A proline sits in a loop of Hfq, an RNA chaperone from Bacillus, just between a helix and a strand. Together with a nearby isoleucine, it offers some nonpolar surface amid charged and polar side chains. This is the target site for a 121-residue nanobody.

Target sequence: MYYKLDFLLQYLDHKQMPCKFVMQGGKVVKGIVDGRDEYTIYVQTEEQTHCLFKGSIMDIIPAEKLQSK

Starting nanobody: QVQLQESGGGLVQAGGSLRLSCAASGRISSFAQVGWYRQAPGKERELVATIRASGRINYADSVRGRFTIARDNAKNTVYLQMNSLNPEDTAVYYCNALDVRAAVLERYDYWGQGTQVTVSS

Predicted starting complex, target first:
Amino acid sequence: MYYKLDFLLQYLDHKQMPCKFVMQGGKVVKGIVDGRDEYTIYVQTEEQTHCLFKGSIMDIIPAEKLQSK
Amino acid sequence: QVQLQESGGGLVQAGGSLRLSCAASGRISSFAQVGWYRQAPGKERELVATIRASGRINYADSVRGRFTIARDNAKNTVYLQMNSLNPEDTAVYYCNALDVRAAVLERYDYWGQGTQVTVSS
Repeated sequence: MYYKLDFLLQYLDHKQMPCKFVMQGGKVVKGIVDGRDEYTIYVQTEEQTHCLFKGSIMDIIPAEKLQSK
Repeated sequence: QVQLQESGGGLVQAGGSLRLSCAASGRISSFAQVGWYRQAPGKERELVATIRASGRINYADSVRGRFTIARDNAKNTVYLQMNSLNPEDTAVYYCNALDVRAAVLERYDYWGQGTQVTVSS
């Protein structure tokens, strides 16, 4: 059974969905989920790949509303 | 505006090979993802193979080990090498380019018109 965050990350990765990632401290990263591991996600921005710790993310705001199902 | 044109489809005997090409009017290295989808009559369009700007490649389970996707950025062309073809691979194959502009949170798919692949038993 996957955690809900992992299901969301899998969907965002599959769709290559642009997202805002709201970090602790208020910084916003705009990019696409392109891989993940147990503690991190890899986010492609227009300039470079960021390795973001899952524990430092306060919110993930996809560009499009999520499909339930 | 991006235009995609597939070529290389046709009729082939089971066990045979085909190589599909997709020529893009835009720079393919700038897309988040390029790849191939297929649609058989009465079925939904399904992913066959994709390659991302990062170089990550994904294959449908049904084609893994038989199909190979490749990209030539200098020629703005994406290829699909299809080996060990079987009748279940019969479909229209579509080239796809996914444009994602993350800074403005926009996402757009471009599609070719498709090329028919028919595998006879």

All structures and binding effects here are computed, not measured, and may be mistaken. Numbering runs sequentially along each chain, without an antibody scheme.

At the start, the binder's CDR3 lies across that pair, target P18 and I32, while its CDR2 faces target D13 and D34. Each step alters the parent, meaning the best design so far.

## Step 1: A102I

Problem: Does A102I, in CDR3, leave the target bound more firmly than the parent does?

Solution: Yes, far more firmly, by prediction. Alanine touches target G31 and makes a backbone hydrogen bond to E46. Isoleucine spreads across target K30, G31, I32, T45 and E46, and binder R107 picks up target E64. The added packing appears to outweigh the backbone bonds to E46 lost by binder positions 102 and 103. A102I is carried forward.

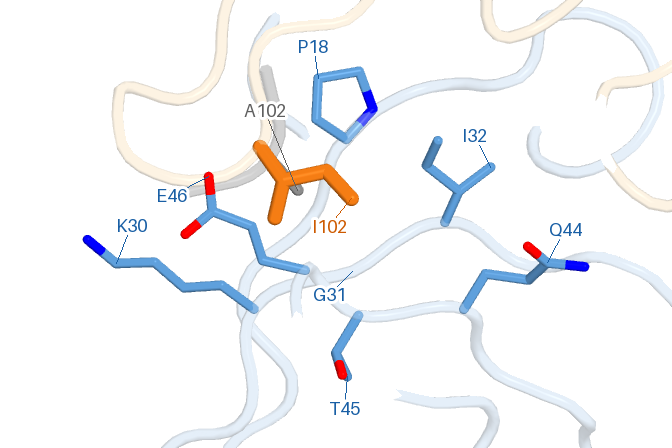
A102I near target K30, G31, I32, T45 and E46, with the old side chain gray, the new one orange and target residues blue. Dashes in these pictures mark polar contacts in a single prediction; the text goes by what most predictions agree on, which may be fewer bonds.

## Step 2: I102M

Problem: Is the I102M variant a stronger or weaker binder than the parent?

Solution: Much weaker, the prediction says. Methionine keeps most of isoleucine's neighbors but loses target K30. A flexible, unbranched chain probably fits this surface less snugly and costs more to hold still. I102 stays.

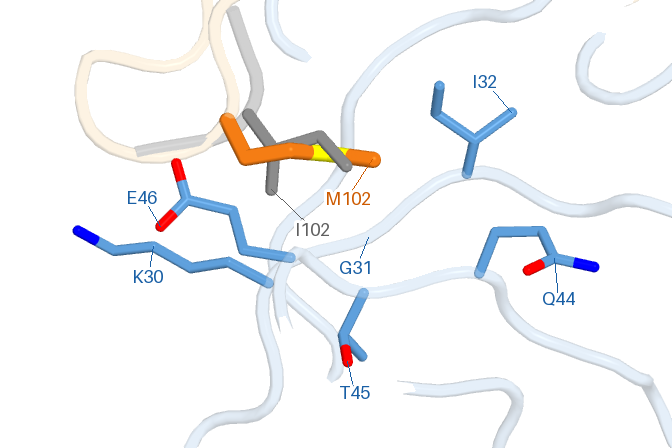
I102M beside target K30, G31, I32, T45 and E46.

## Step 3: L105D

Problem: Does L105D, in CDR3, improve binding?

Solution: No, it makes predicted binding far worse. Leucine rests against target P18, C19, K20 and K30, whereas aspartate touches only A63. Binder R107 also loses target M17 and E64. A short, charged side chain seems unable to cover the proline ring and lysine stems, and the parent keeps L105.

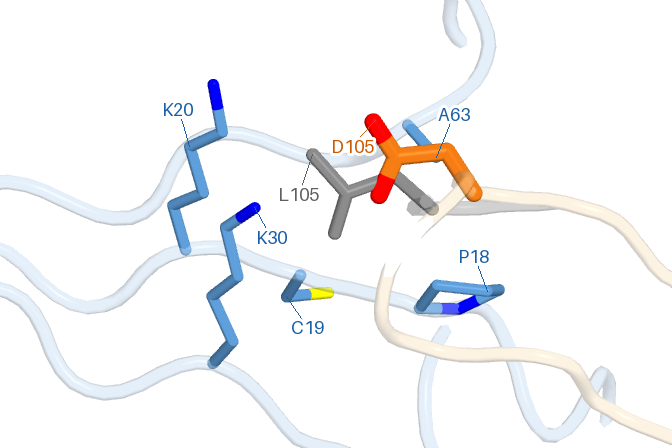
L105D among target P18, C19, K20, K30 and A63.

## Step 4: V100I+A103R

Problem: Up, down, or flat: binding after V100I+A103R in CDR3?

Solution: Down, as modelled. I100 keeps target P18 and I32 and adds Q16, while R103 keeps the backbone hydrogen bond to target K30 and adds packing against E46. These gains do not explain the decline, and neither substitution is tested alone. The pair is dropped.

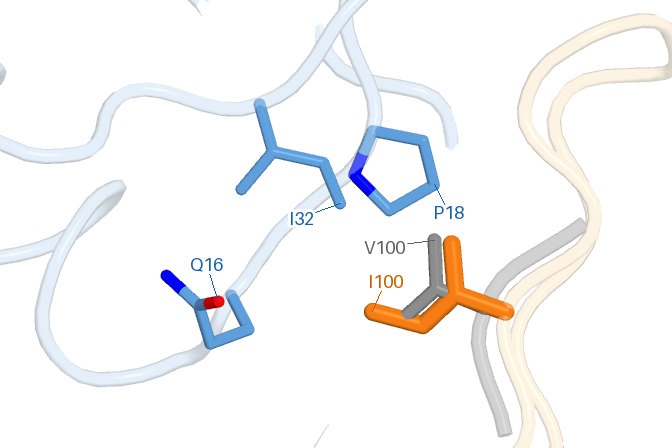
V100I with target Q16, P18 and I32.

## Step 5: I102T+L105F

Problem: Does I102T+L105F reduce the binder's affinity?

Solution: Yes, predicted affinity falls sharply. The parent's I102 and L105 cover the target around I32 and P18, but the variant cannot be placed reliably, so its contacts are unknown. Threonine may offer too little nonpolar surface, phenylalanine may be too bulky, or both. Neither is kept.

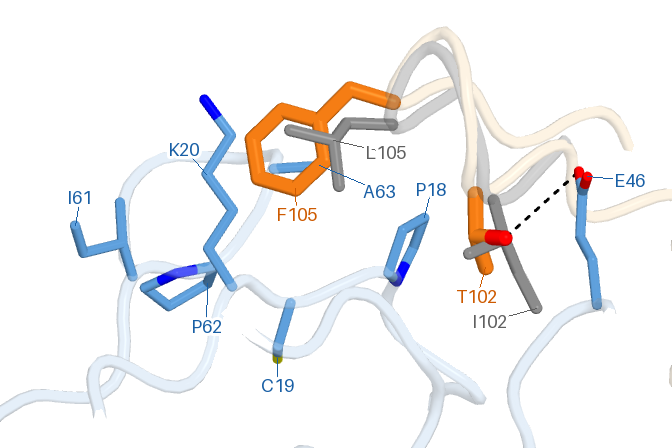
I102T+L105F with target P18, C19, K20, E46 and A63.

## Step 6: R56K+V100I

Problem: Is the target held more firmly with R56K+V100I?

Solution: No, it is predicted to be held less firmly. In CDR2, R56 forms salt bridges with target D13 and D34, and lysine retains only D13. I100 again adds target Q16. Both pairs containing V100I fall short, which casts suspicion on the larger side chain without isolating it. The parent stands.

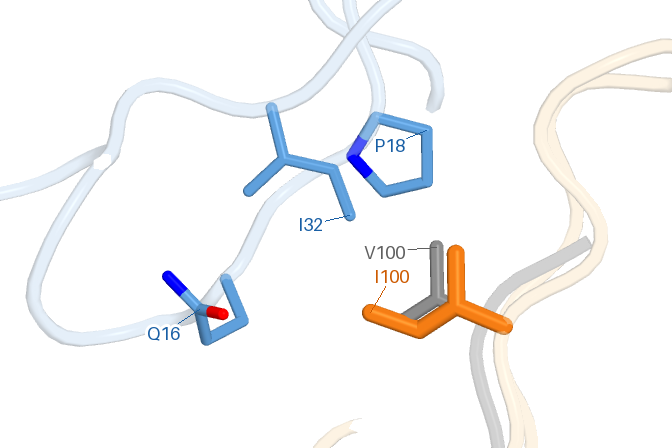
V100I next to target Q16, P18 and I32.

## Step 7: L105I+R107K

Problem: Does L105I+R107K make a stronger or weaker binder?

Solution: A weaker one, by prediction. I105 preserves leucine's contacts and adds target A63. K107, also in CDR3, still meets target M17 and P18, but lacks arginine's hydrogen bond to the K15 backbone and its contact with E64. Those losses are a plausible cause, though the change at 105 could contribute. Both are set aside.

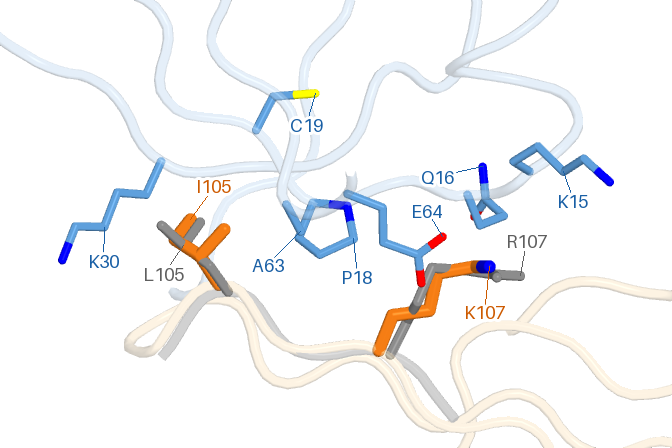
L105I+R107K near target K15, P18, K30, A63 and E64.

## Step 8: R107D

Problem: Does R107D help the nanobody bind?

Solution: No, computed binding is far worse. Arginine reaches target K15, M17, P18 and E64, while the aspartate variant has no dependable bound arrangement. Shorter reach and a negative charge near E64 are likely liabilities, so R107 remains.

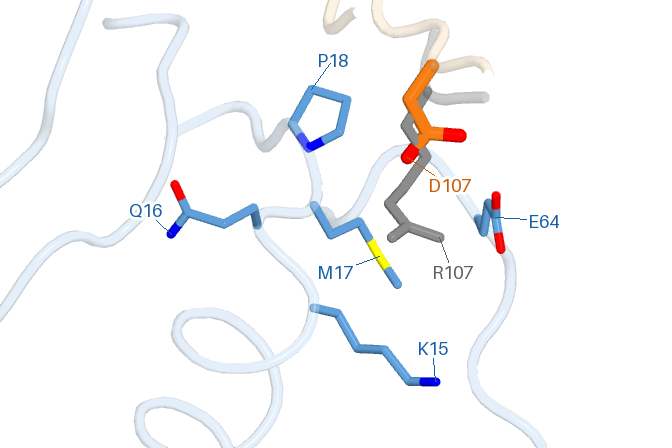
R107D with target K15, M17, P18 and E64.

## Step 9: L98Y+I102L

Problem: Is binding up, down, or flat after L98Y+I102L in CDR3?

Solution: Far down, in the prediction. L98 touches target Q16, and tyrosine adds K15. L102 trades target K30 for P18. Elsewhere, binder L105 loses target C19, and binder R107 loses target M17 and E64. The pair may shift how the loop sits, and it is discarded.

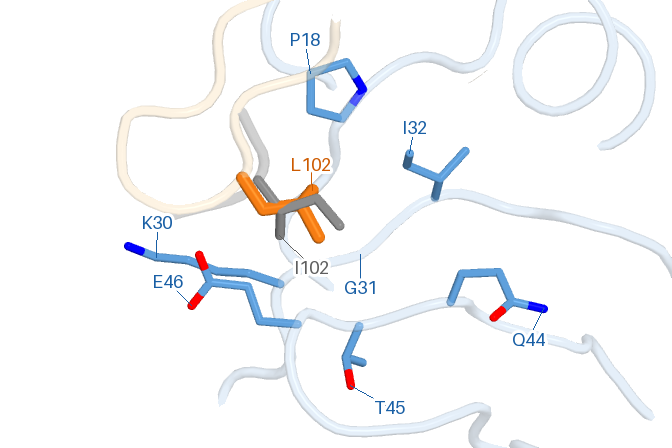
I102L among target P18, K30, I32 and E46.

## Step 10: A103V

Problem: Does A103V lower affinity for the target?

Solution: No, predicted affinity seems steady. The backbone hydrogen bond to target K30 survives, and valine adds contact with E46. Binder R107 now leans against target K15, which also brings like charges close. With no clear net gain, A103 stays.

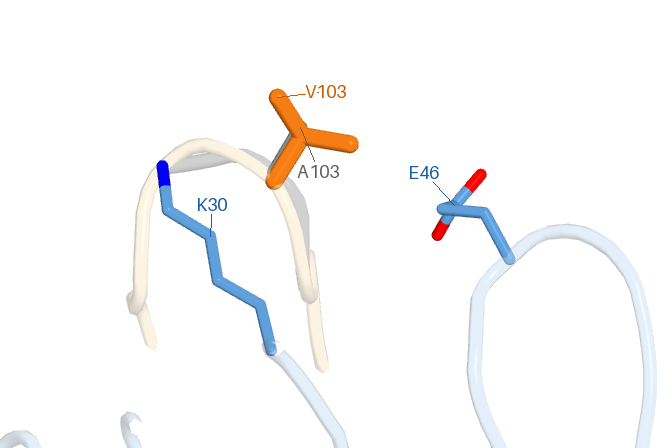
A103V beside target K30 and E46.

## Step 11: V100N

Problem: Might V100N give a firmer grip than the parent has?

Solution: No, the modelled grip is much looser. Like valine, asparagine touches target P18 and I32, and it adds a hydrogen bond to the Q16 backbone. That bond probably cannot repay the cost of stripping water from an amide beside nonpolar residues. V100 is retained.

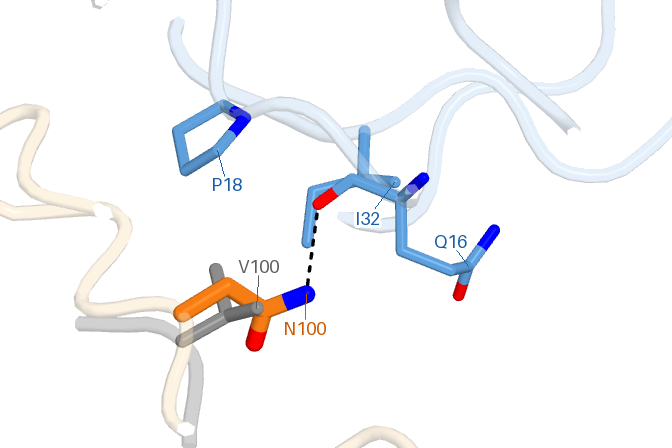
V100N with target Q16, P18 and I32.

## Step 12: R56G

Problem: Is the R56G variant stronger or weaker than the parent?

Solution: Neither, it is predicted to be about on par. Glycine gives up the salt bridges to target D13 and D34 and makes no lasting contact. The bridges may earn little in competition with water, especially as binder R52 already pairs with the same aspartates. This also points toward V100I as the trouble in step 6. The parent keeps R56.

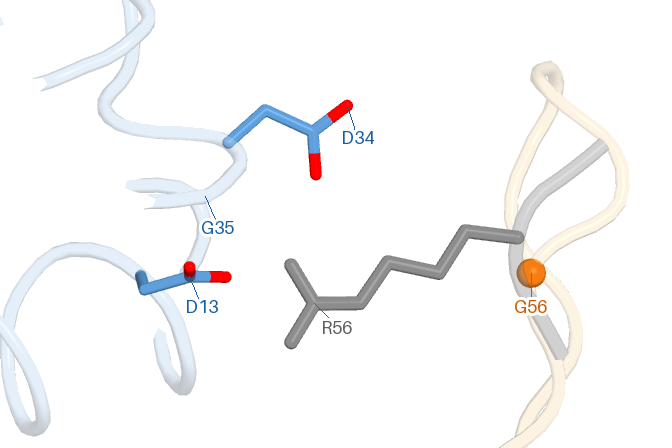
R56G near target D13, D34 and G35.

## Step 13: L105E

Problem: Does L105E improve binding to the target?

Solution: No, predicted binding gets worse. Glutamate forms a salt bridge with target K20 but abandons leucine's contacts with P18, C19 and K30. Reaching K20 may be why it suffers less than aspartate, yet the charge pair appears to be a poor trade for nonpolar packing. L105 stays.

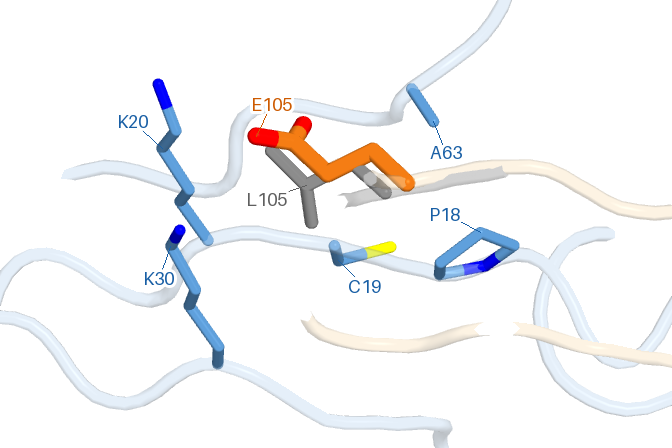
L105E among target P18, C19, K20 and K30.

## Step 14: A103Q

Problem: Up, down, or flat: binding after A103Q?

Solution: Flat, as computed. Like valine, glutamine keeps alanine's backbone hydrogen bond to target K30 and adds contact with E46. This position seems to work mainly through its backbone, and the parent is unchanged.

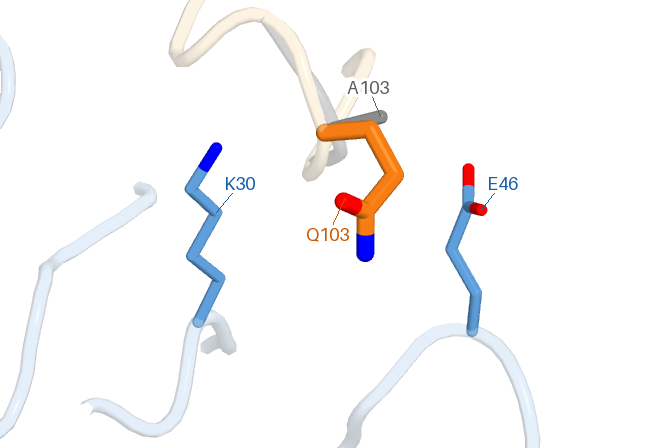
A103Q beside target K30 and E46.

## Step 15: I102L

Problem: Does I102L on its own reduce affinity?

Solution: Yes, modelled affinity seems to decrease. Leucine keeps target G31, I32, T45 and E46 but exchanges K30 for P18. Methionine also loses K30, which suggests that isoleucine's branch near the backbone suits this spot. The drop is smaller than in step 9, implying that L98Y adds harm there. I102 remains.

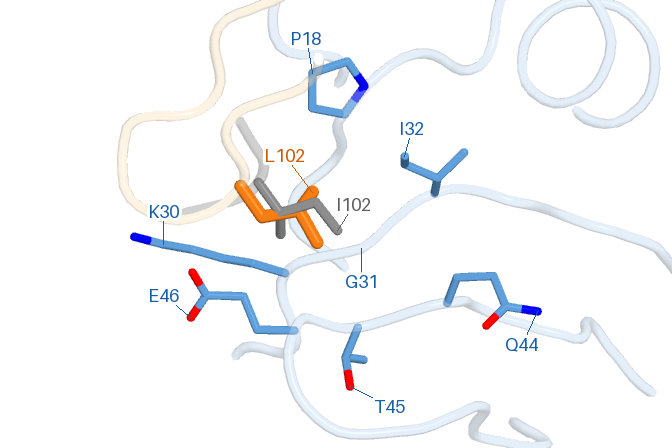
I102L with target P18, K30, G31, I32, T45 and E46.

## Step 16: R52N+L98K

Problem: Does R52N+L98K leave the target bound more firmly?

Solution: Yes, more firmly, by prediction. In CDR2, R52 forms salt bridges with target D13 and D34, bonds to the D13 backbone and touches Q16. Asparagine replaces all this with a hydrogen bond to D34. K98 keeps leucine's contact with target Q16 and adds K15. Binder Q33 and V100 also gain target Q16, while binder L105 loses target C19.

Removing the bulky arginine may let the binder settle around Q16, but neither substitution can be credited alone. Both are carried forward.

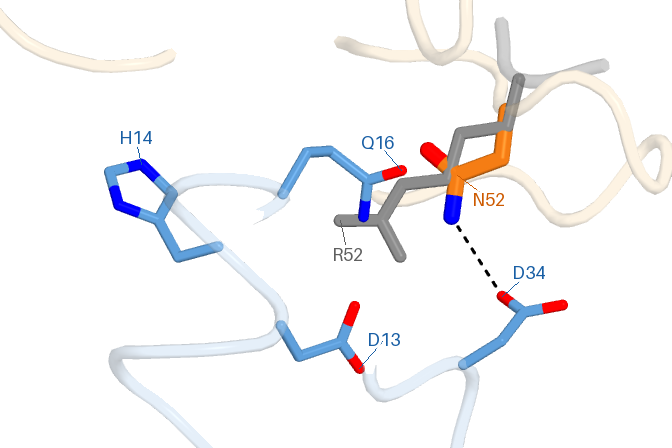
R52N near target D13, H14, Q16 and D34.

## Step 17: Q33T

Problem: Is the binder stronger or weaker with Q33T, in CDR1?

Solution: Much weaker, as modelled. Threonine keeps glutamine's contact with target Q16 and adds a hydrogen bond to it, while binder F31 gains target Q44 and E46. The contacts do not account for so large a loss. Q33 stays.

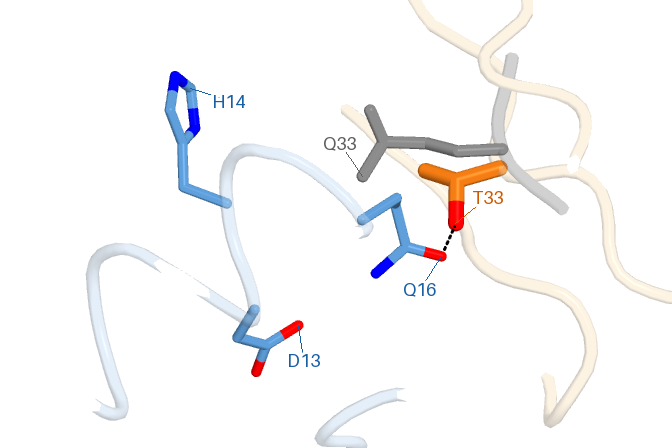
Q33T with target D13, H14 and Q16.

## Step 18: R107T

Problem: Does R107T improve binding?

Solution: No, it is predicted to make binding worse. In this parent, arginine lies against target M17 and P18 and forms a salt bridge with E64. Threonine only grazes Q16, P18 and E64, and binder K98 loses target Q16. Threonine is probably too short to span this patch, and it lacks the charge. R107 is kept.

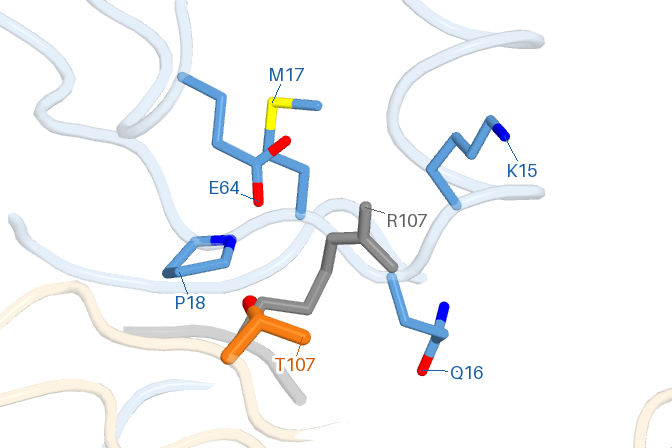
R107T among target Q16, M17, P18 and E64.

## What this target wants

The best design is A102I+R52N+L98K. It is predicted to bind far better than the starting nanobody, with moderate confidence in the modelled interface.

Final sequence: QVQLQESGGGLVQAGGSLRLSCAASGRISSFAQVGWYRQAPGKERELVATINASGRINYADSVRGRFTIARDNAKNTVYLQMNSLNPEDTAVYYCNAKDVRIAVLERYDYWGQGTQVTVSS

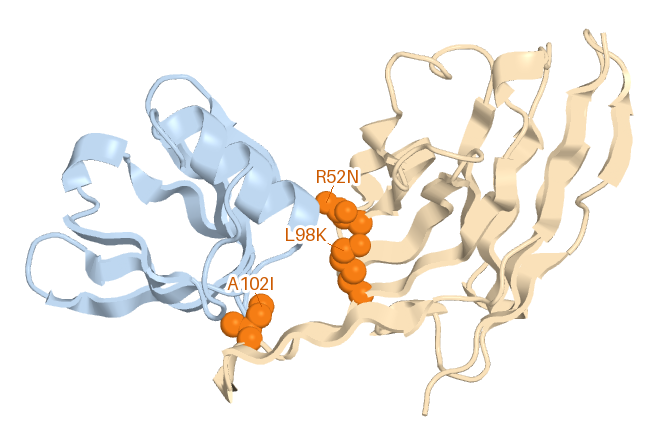
The final complex, with the target pale blue, the binder pale orange and the side chains of N52, K98 and I102 as orange spheres.

The predictions favor a nonpolar CDR3 core over target P18 and the K30 to I32 strand: compact valine at binder position 100, isoleucine at 102 and leucine at 105. Beside it, they favor arginine at 107, long enough to cross target M17 and P18 and pair with E64. Around target Q16 and D34, they prefer binder Q33, with N52 and K98 supported only as a pair.

There is more freedom at binder position 103, where alanine, valine and glutamine all serve, and at 56, where glycine does about as well as arginine.

The predictions argue against a polar amide at 100, acids at 105, short side chains at 107, threonine at 33, and even close relatives of isoleucine at 102. On this surface, a new hydrogen bond or salt bridge is not expected to make up for losing a well-fitted nonpolar side chain.